Biochemist: A proline flanked by an aspartate and a leucine marks this site on a PAS domain-containing protein from Ferrovibrio.

The target sequence is: MKLDKPILQQLQAYWEVKRGDRPYPGREDIDPLELRFIIGHLILVDIELSPLRFRYRLFGTAIVQRQGFDMTGKYLDQHPWPELAAMAQQTYLEVIDSGKPALIRRRGLVNDGYVDHQSLILPLGHSRVEMLLSGVVFTPEAEQD

The starting minibinder is: MDLNSPEYEDLLVRALRIAKDMRPGDEEAIDRLADIADELARRYIERHGASPEEGRKFAAAVIRLILRLYALWFPGKPGEAEIEAIIRRMR

Folding the sequences together gives this model.
């Protein structure tokens, strides 16, 4: 996994420290004050079972501003952009199955701007993956001048 | 809006520390968070040449984010009632 955004590298390092020797940390191991460096760029997803569904518990303000909608309280299968939703679902399933972090990276149009999109997806749980914590960064093409 | 901008960091740290220790119905914490929200709005207005309404919207979004983060991570934390109380006390 080639991760080249400093704040996502920092998020991954934080997650590594919190898990220690376990496959992933529990939710209670994470402190929002310690995540202040990436606040607003976070997504938190609950994994519901029977049937398997992904519910957004938190949809960060920077992400809302880029995308133009807030998915908090809604499900992934209600996502207004089906291509992105399908990619997210595939990646979420990979993280659940492996118990290891994964990276989504794509270049494309998000709302009205062309961006380089990176999302780092991190499992949280105890005996199984119970939640997914993601850090999300969009790099607009115009801002790279 | 990038909350990681250096100009907001002192306010974010203060708000996160208050929210971390806050319990439901903590009137002193509500007042302190409303003061922080007012300052967030003021700095946003100044930085962006924004309207007062845009500044209040920004500050409210930050307060919601912080309190909702702690409510999701820990049981027994302040919720929507405290968020609304903070927003109502903004100028």

Structural biologist: Every structure and outcome here is computed, with no experimental measurement behind it.

Biochemist: With the binder substitution N4L, does it still hold onto the target as well?

Structural biologist: Yes, about as well, by prediction. In a binder loop, Asn4 hydrogen-bonds to the backbone of target Phe37, whereas leucine rests against target Phe37 and His41. The trade seems even, and we keep the starting design.

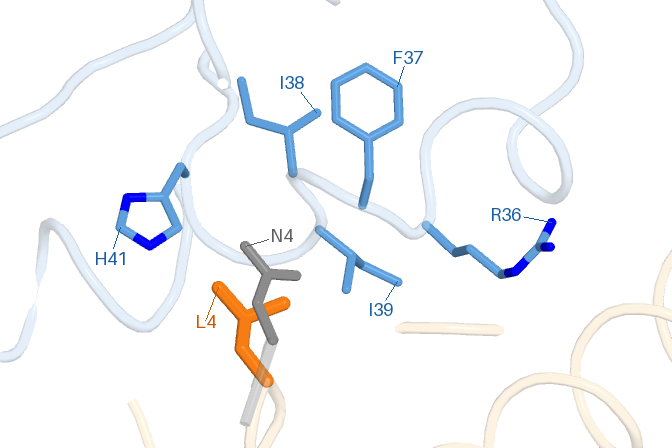
N4L beside target Phe37 and His41, with the old side chain gray, the new one orange and target residues blue. The close-ups each come from a single predicted structure, whose polar contacts are dashed; the text goes by what most predictions agree on, which may be fewer bonds.

Biochemist: Is L16V a help, a hindrance, or neither?

Structural biologist: A predicted hindrance. Leu16, in the binder's first helix, lies against target Leu33, Arg36 and Ile39. Valine gives no reliable binding pose, perhaps because it is shorter and less suited to a helix.

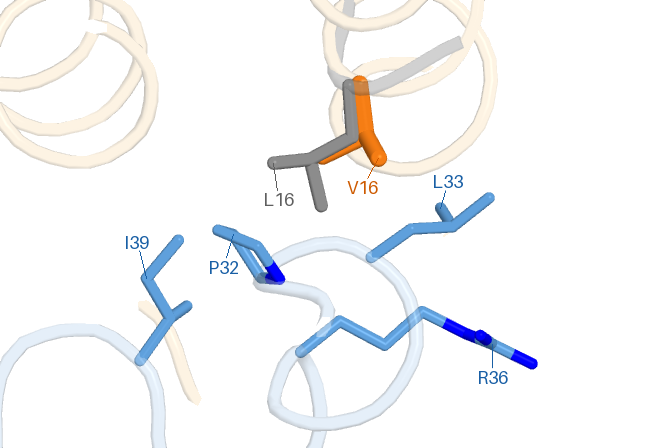
L16V laid onto the earlier pose, near target Leu33, Arg36 and Ile39.

Biochemist: What does L72A do to the strength of the complex?

Structural biologist: Strengthens it in the model, making this the best design so far. Leu72, in the binder's third helix, touches target Leu44 and Arg57, and its backbone hydrogen-bonds to target Arg27. Alanine's backbone bonds to Arg57 instead. Binder Leu65 gains contact with target Gly40, while binder Trp73 loses a hydrogen bond to target Ile30. A smaller side chain may let the helix settle differently.

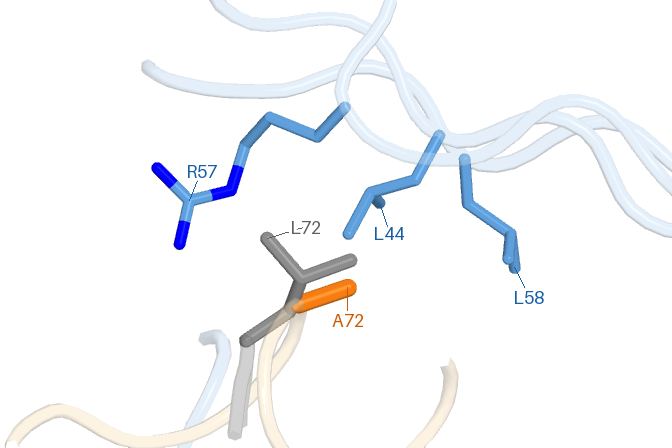
L72A with target Leu44, Arg57 and Leu58.

Biochemist: Keeping that alanine, does the binder hold on as well with L3F and N4L?

Structural biologist: Its predicted hold is much the same, so neither stays. Phenylalanine touches target Ile39 as binder Leu3 does. The new Leu4 also meets Ile39, which asparagine only grazes, but binder Leu65 loses target Gly40.

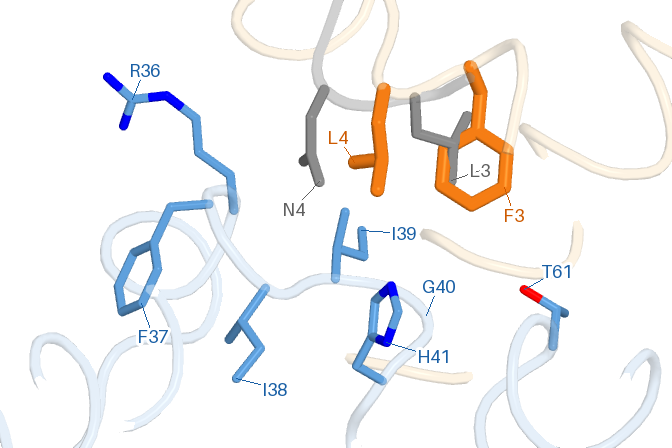
L3F and N4L beside target residues Arg36 through His41.

Biochemist: What is your verdict on L16V now that the binder has Ala72?

Structural biologist: A large hindrance to predicted binding. Leucine contacts target Leu33 and Arg36 here, and valine again leaves the binder without a dependable placement.

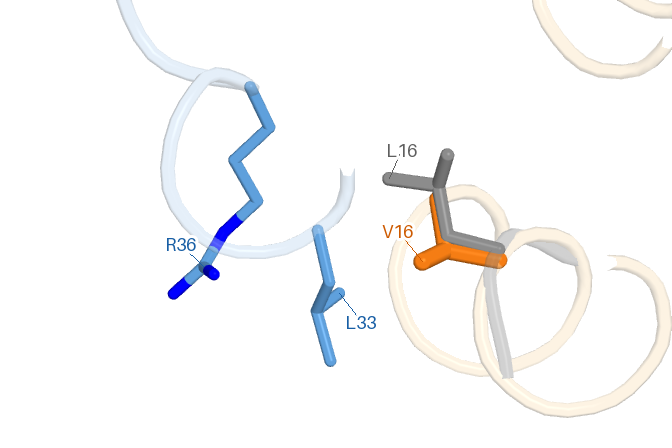
L16V superimposed on the earlier pose, with target Leu33 and Arg36.

Biochemist: How do L12W and A72T together affect the complex?

Structural biologist: They are predicted to weaken it greatly. Beforehand, binder Leu12 touches target Ile39, and binder Ala72 bonds through its backbone to target Arg57. Afterward, no trustworthy pose emerges. Bulky tryptophan or branched threonine could be responsible, but this trial cannot separate them.

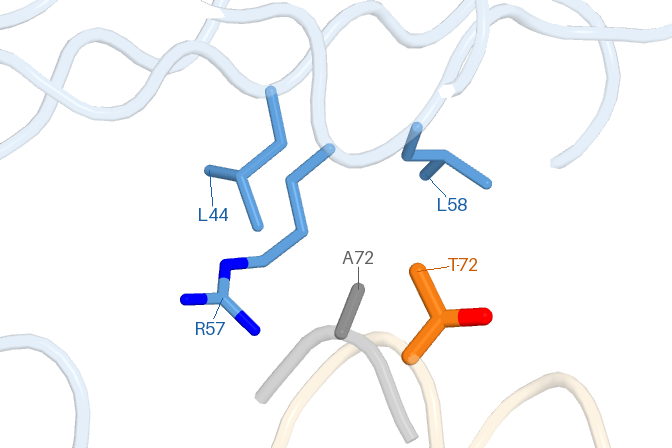
A72T with target Leu44, Arg57 and Leu58.

Biochemist: Does the N4E variant hold on as well as the best design so far?

Structural biologist: Yes, and even better in the prediction, so it carries forward. Where asparagine only brushes the target, glutamate lies along target Phe37, Ile38 and Ile39 and hydrogen-bonds to the backbone of Ile39 and Gly40. Its longer reach may bring the carboxylate to those backbone amides. Binder Ala71 also gains a backbone bond to target Arg57.

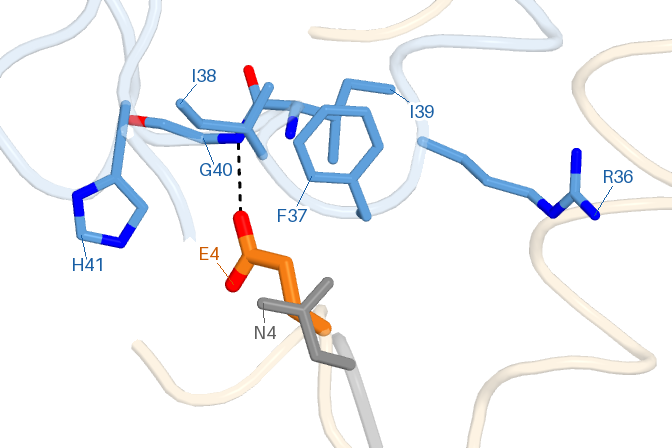
N4E alongside target Phe37, Ile38, Ile39 and Gly40.

Biochemist: Does A72Q help or hinder?

Structural biologist: It severely hinders modelled binding. Glutamine keeps alanine's backbone bond and packing with target Arg57, so the local contacts don't explain it. Elsewhere, binder Leu12 loses target Ile39 and binder Ala71 loses its bond to Arg57, suggesting a disturbed fit.

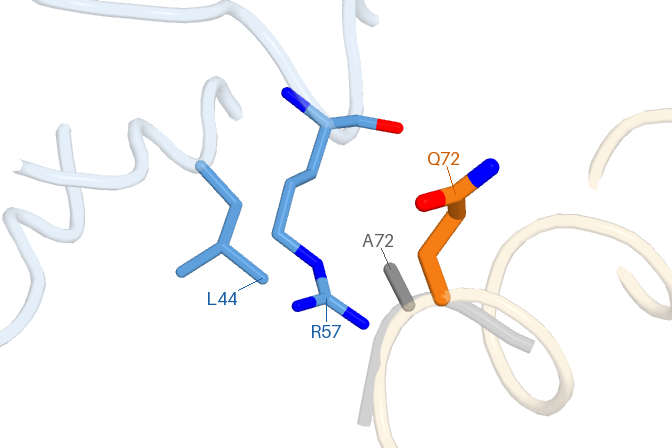
A72Q next to target Leu44 and Arg57.

Biochemist: What do L69K and A72T do to the strength of the complex?

Structural biologist: Weaken it sharply, by prediction, leaving the pose uncertain. Binder Leu69 sits against target Pro32 and Ile39, nonpolar surroundings that probably disfavor lysine's charge. But threonine also replaces the alanine beside target Arg57, so neither takes the blame alone.

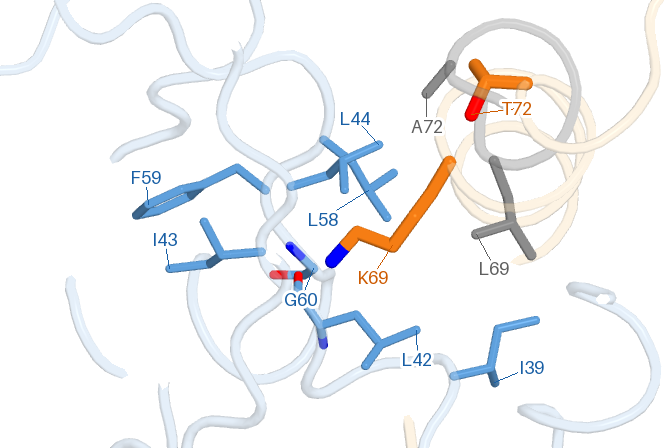
L69K and A72T laid onto the earlier pose, near target Ile39, Leu42, Leu44 and Leu58.

Biochemist: Does the binder keep its hold with L65D?

Structural biologist: Yes, its predicted hold is far better, and this becomes the best design so far. Leu65, in the binder's third helix, touches target Ile39 and Thr61. Aspartate keeps those contacts, adds target Gly40, and hydrogen-bonds to both the backbone and side chain of Thr61. It plausibly satisfies polar groups that leucine can only cover. Binder Arg68 also bonds to target Thr72, although binder Glu4 gives up some contacts.

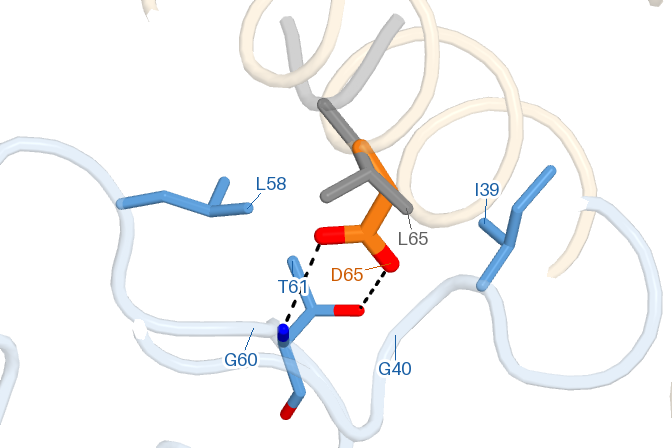
L65D with target Ile39, Gly40 and Thr61.

Biochemist: On top of that, what is your verdict on L69F with W73L?

Structural biologist: A predicted help, and both stay. Binder Leu69 by now touches only target Pro32, while phenylalanine also reaches target Ile30, Leu35, Ile39, Leu42, Leu44 and Leu58. Binder Leu73 gives up tryptophan's hydrogen bonds to target Arg27 and Ile30 but still covers Ile30, Pro32 and Leu44. Moving the aromatic ring one helical turn may fill this hydrophobic patch better, though neither substitution is tested alone.

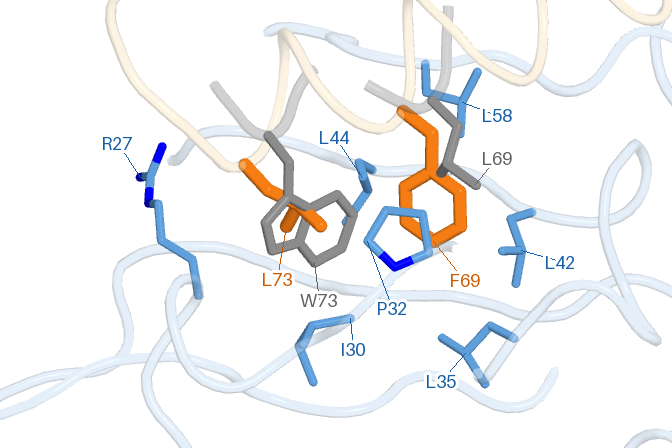
L69F and W73L among target Arg27, Ile30, Pro32, Leu35, Leu42, Leu44 and Leu58.

Biochemist: What does L3S do to the complex?

Structural biologist: Nothing notable to its computed strength, so leucine remains. Serine loses the contact between binder Leu3 and target Ile39, which suggests this loop contact contributes little.

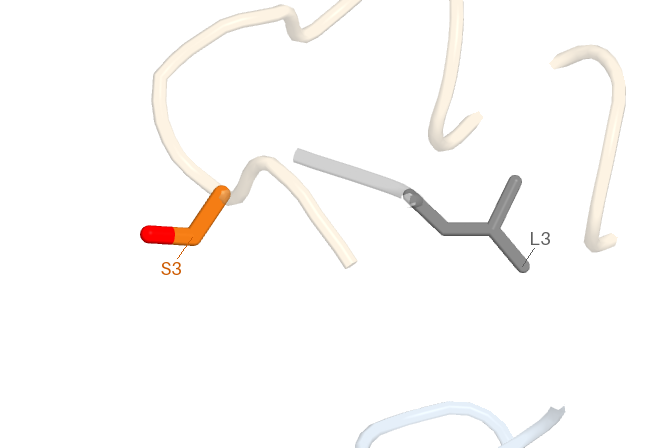
L3S, with the old binder laid onto the new pose.

Biochemist: With A72D and F74K, does it still hold on as well?

Structural biologist: No, it is expected to hold far less well. Aspartate forms a salt bridge with target Arg57 but loses alanine's packing against target Leu44 and Arg57 and its backbone bond to target Arg27. In the adjoining binder loop, lysine loses phenylalanine's contact with target Glu28. Either substitution could be costly, and the new charge pair apparently cannot compensate.

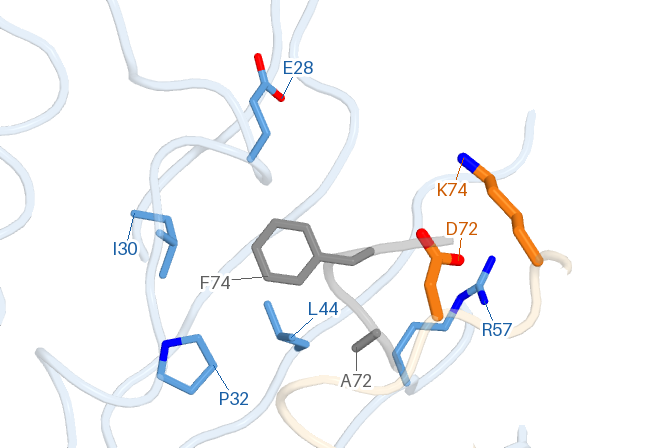
A72D and F74K near target Glu28, Leu44 and Arg57.

Biochemist: Is A61D a help or a hindrance?

Structural biologist: Neither, really, in the model, so alanine stays. Both side chains touch target Thr61 from the binder's third helix. Unlike binder Asp65, this aspartate makes no hydrogen bond to it.

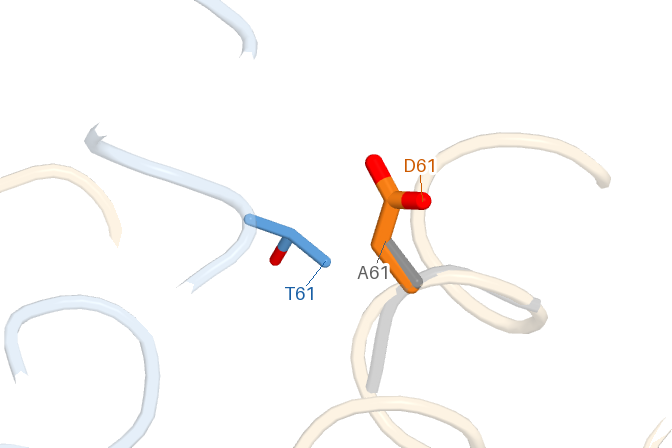
A61D beside target Thr61.

Biochemist: How does L73E change the strength of the complex?

Structural biologist: Its predicted strength falls steeply. Glutamate still reaches target Arg27 and Leu44 but loses leucine's contacts with target Ile30 and Pro32. Binder Ala72 also loses its backbone bond to Arg27. A carboxylate probably suits this hydrophobic patch poorly, even with an arginine nearby.

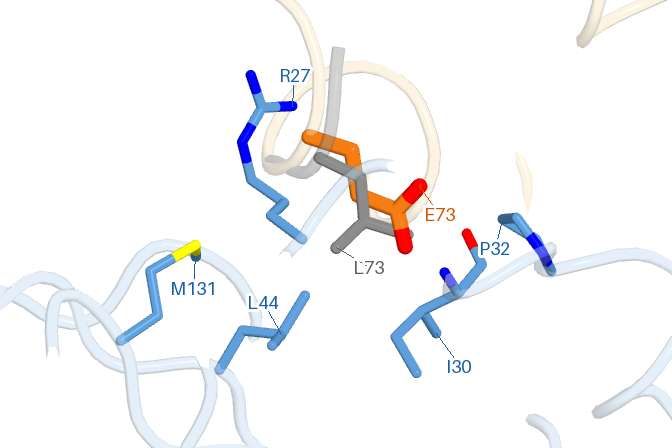
L73E with target Arg27, Ile30, Pro32 and Leu44.

Biochemist: Does the E9Y variant hold on as well?

Structural biologist: Yes, about as well by prediction, and it isn't kept. Glu9, in the binder's first helix, lies against target Arg36 and forms a salt bridge. Tyrosine keeps the packing and offers a hydrogen bond instead. Binder Val13 and Leu16 lose some packing at little apparent cost.

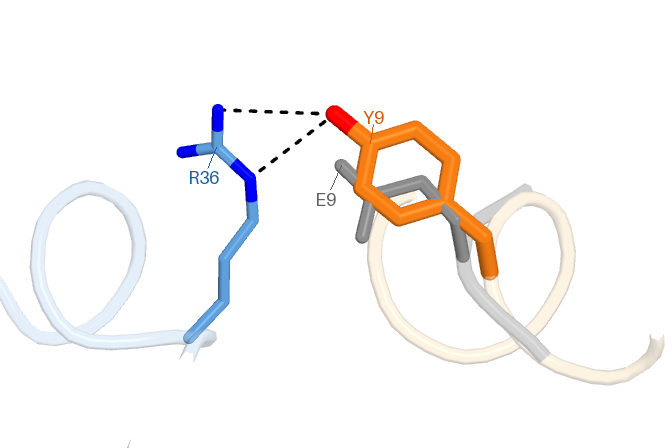
E9Y next to target Arg36.

Biochemist: And your verdict on E9D?

Structural biologist: Neither help nor hindrance to predicted binding, so glutamate remains. The shorter aspartate preserves the salt bridge with target Arg36, which may suffice, although binder Phe74 loses contact with target Glu28.

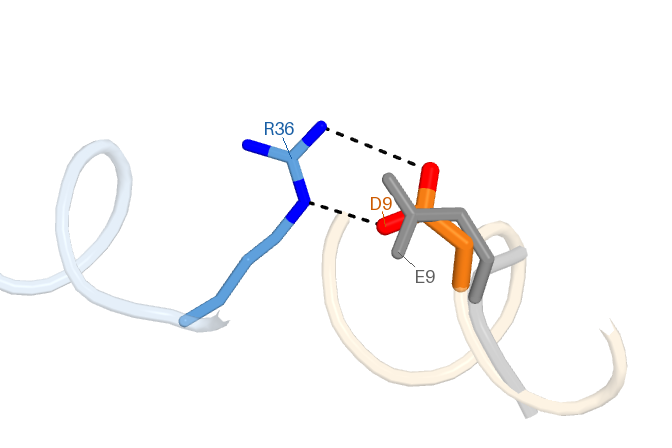
E9D next to target Arg36.

Biochemist: Which design comes out best overall?

Structural biologist: The one carrying N4E, L65D, L69F, A72 from L72A, and W73L. It is predicted to bind far better than the start, with a confidently modelled interface.

Its sequence is: MDLESPEYEDLLVRALRIAKDMRPGDEEAIDRLADIADELARRYIERHGASPEEGRKFAAAVIRDILRFYAALFPGKPGEAEIEAIIRRMR

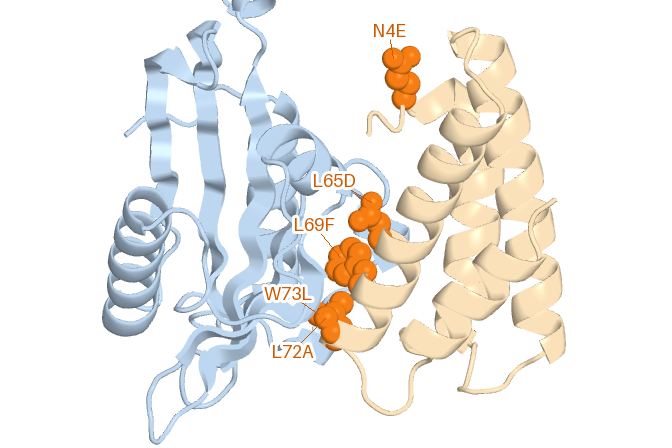
The whole final complex, with the target pale blue, the binder pale orange and side chains that differ from the start as orange spheres.

Biochemist: So what does this target want from a binder?

Structural biologist: The predictions favor a helix presenting Phe69 and Leu73 together to the hydrophobic patch around target Ile30, Pro32 and Leu44, with Asp65 hydrogen-bonding to target Thr61 and a small Ala72 beside target Arg57. On the binder's first helix, they favor Leu16 against target Leu33 and Arg36. Salt bridges from binder Lys20 to target Asp31 and binder Arg68 to target Asp70 are present but untested.

Binder Glu4 improves predicted binding when introduced, though it has no steady contact in the final model, and binder positions 3, 9 and 61 tolerate the substitutions tried. On the binder, the predictions argue against valine at 16, glutamate at 73 and glutamine at 72. Threonine or aspartate at 72, tryptophan at 12 and lysine at 69 or 74 also look unfavorable, but only on the evidence of paired substitutions.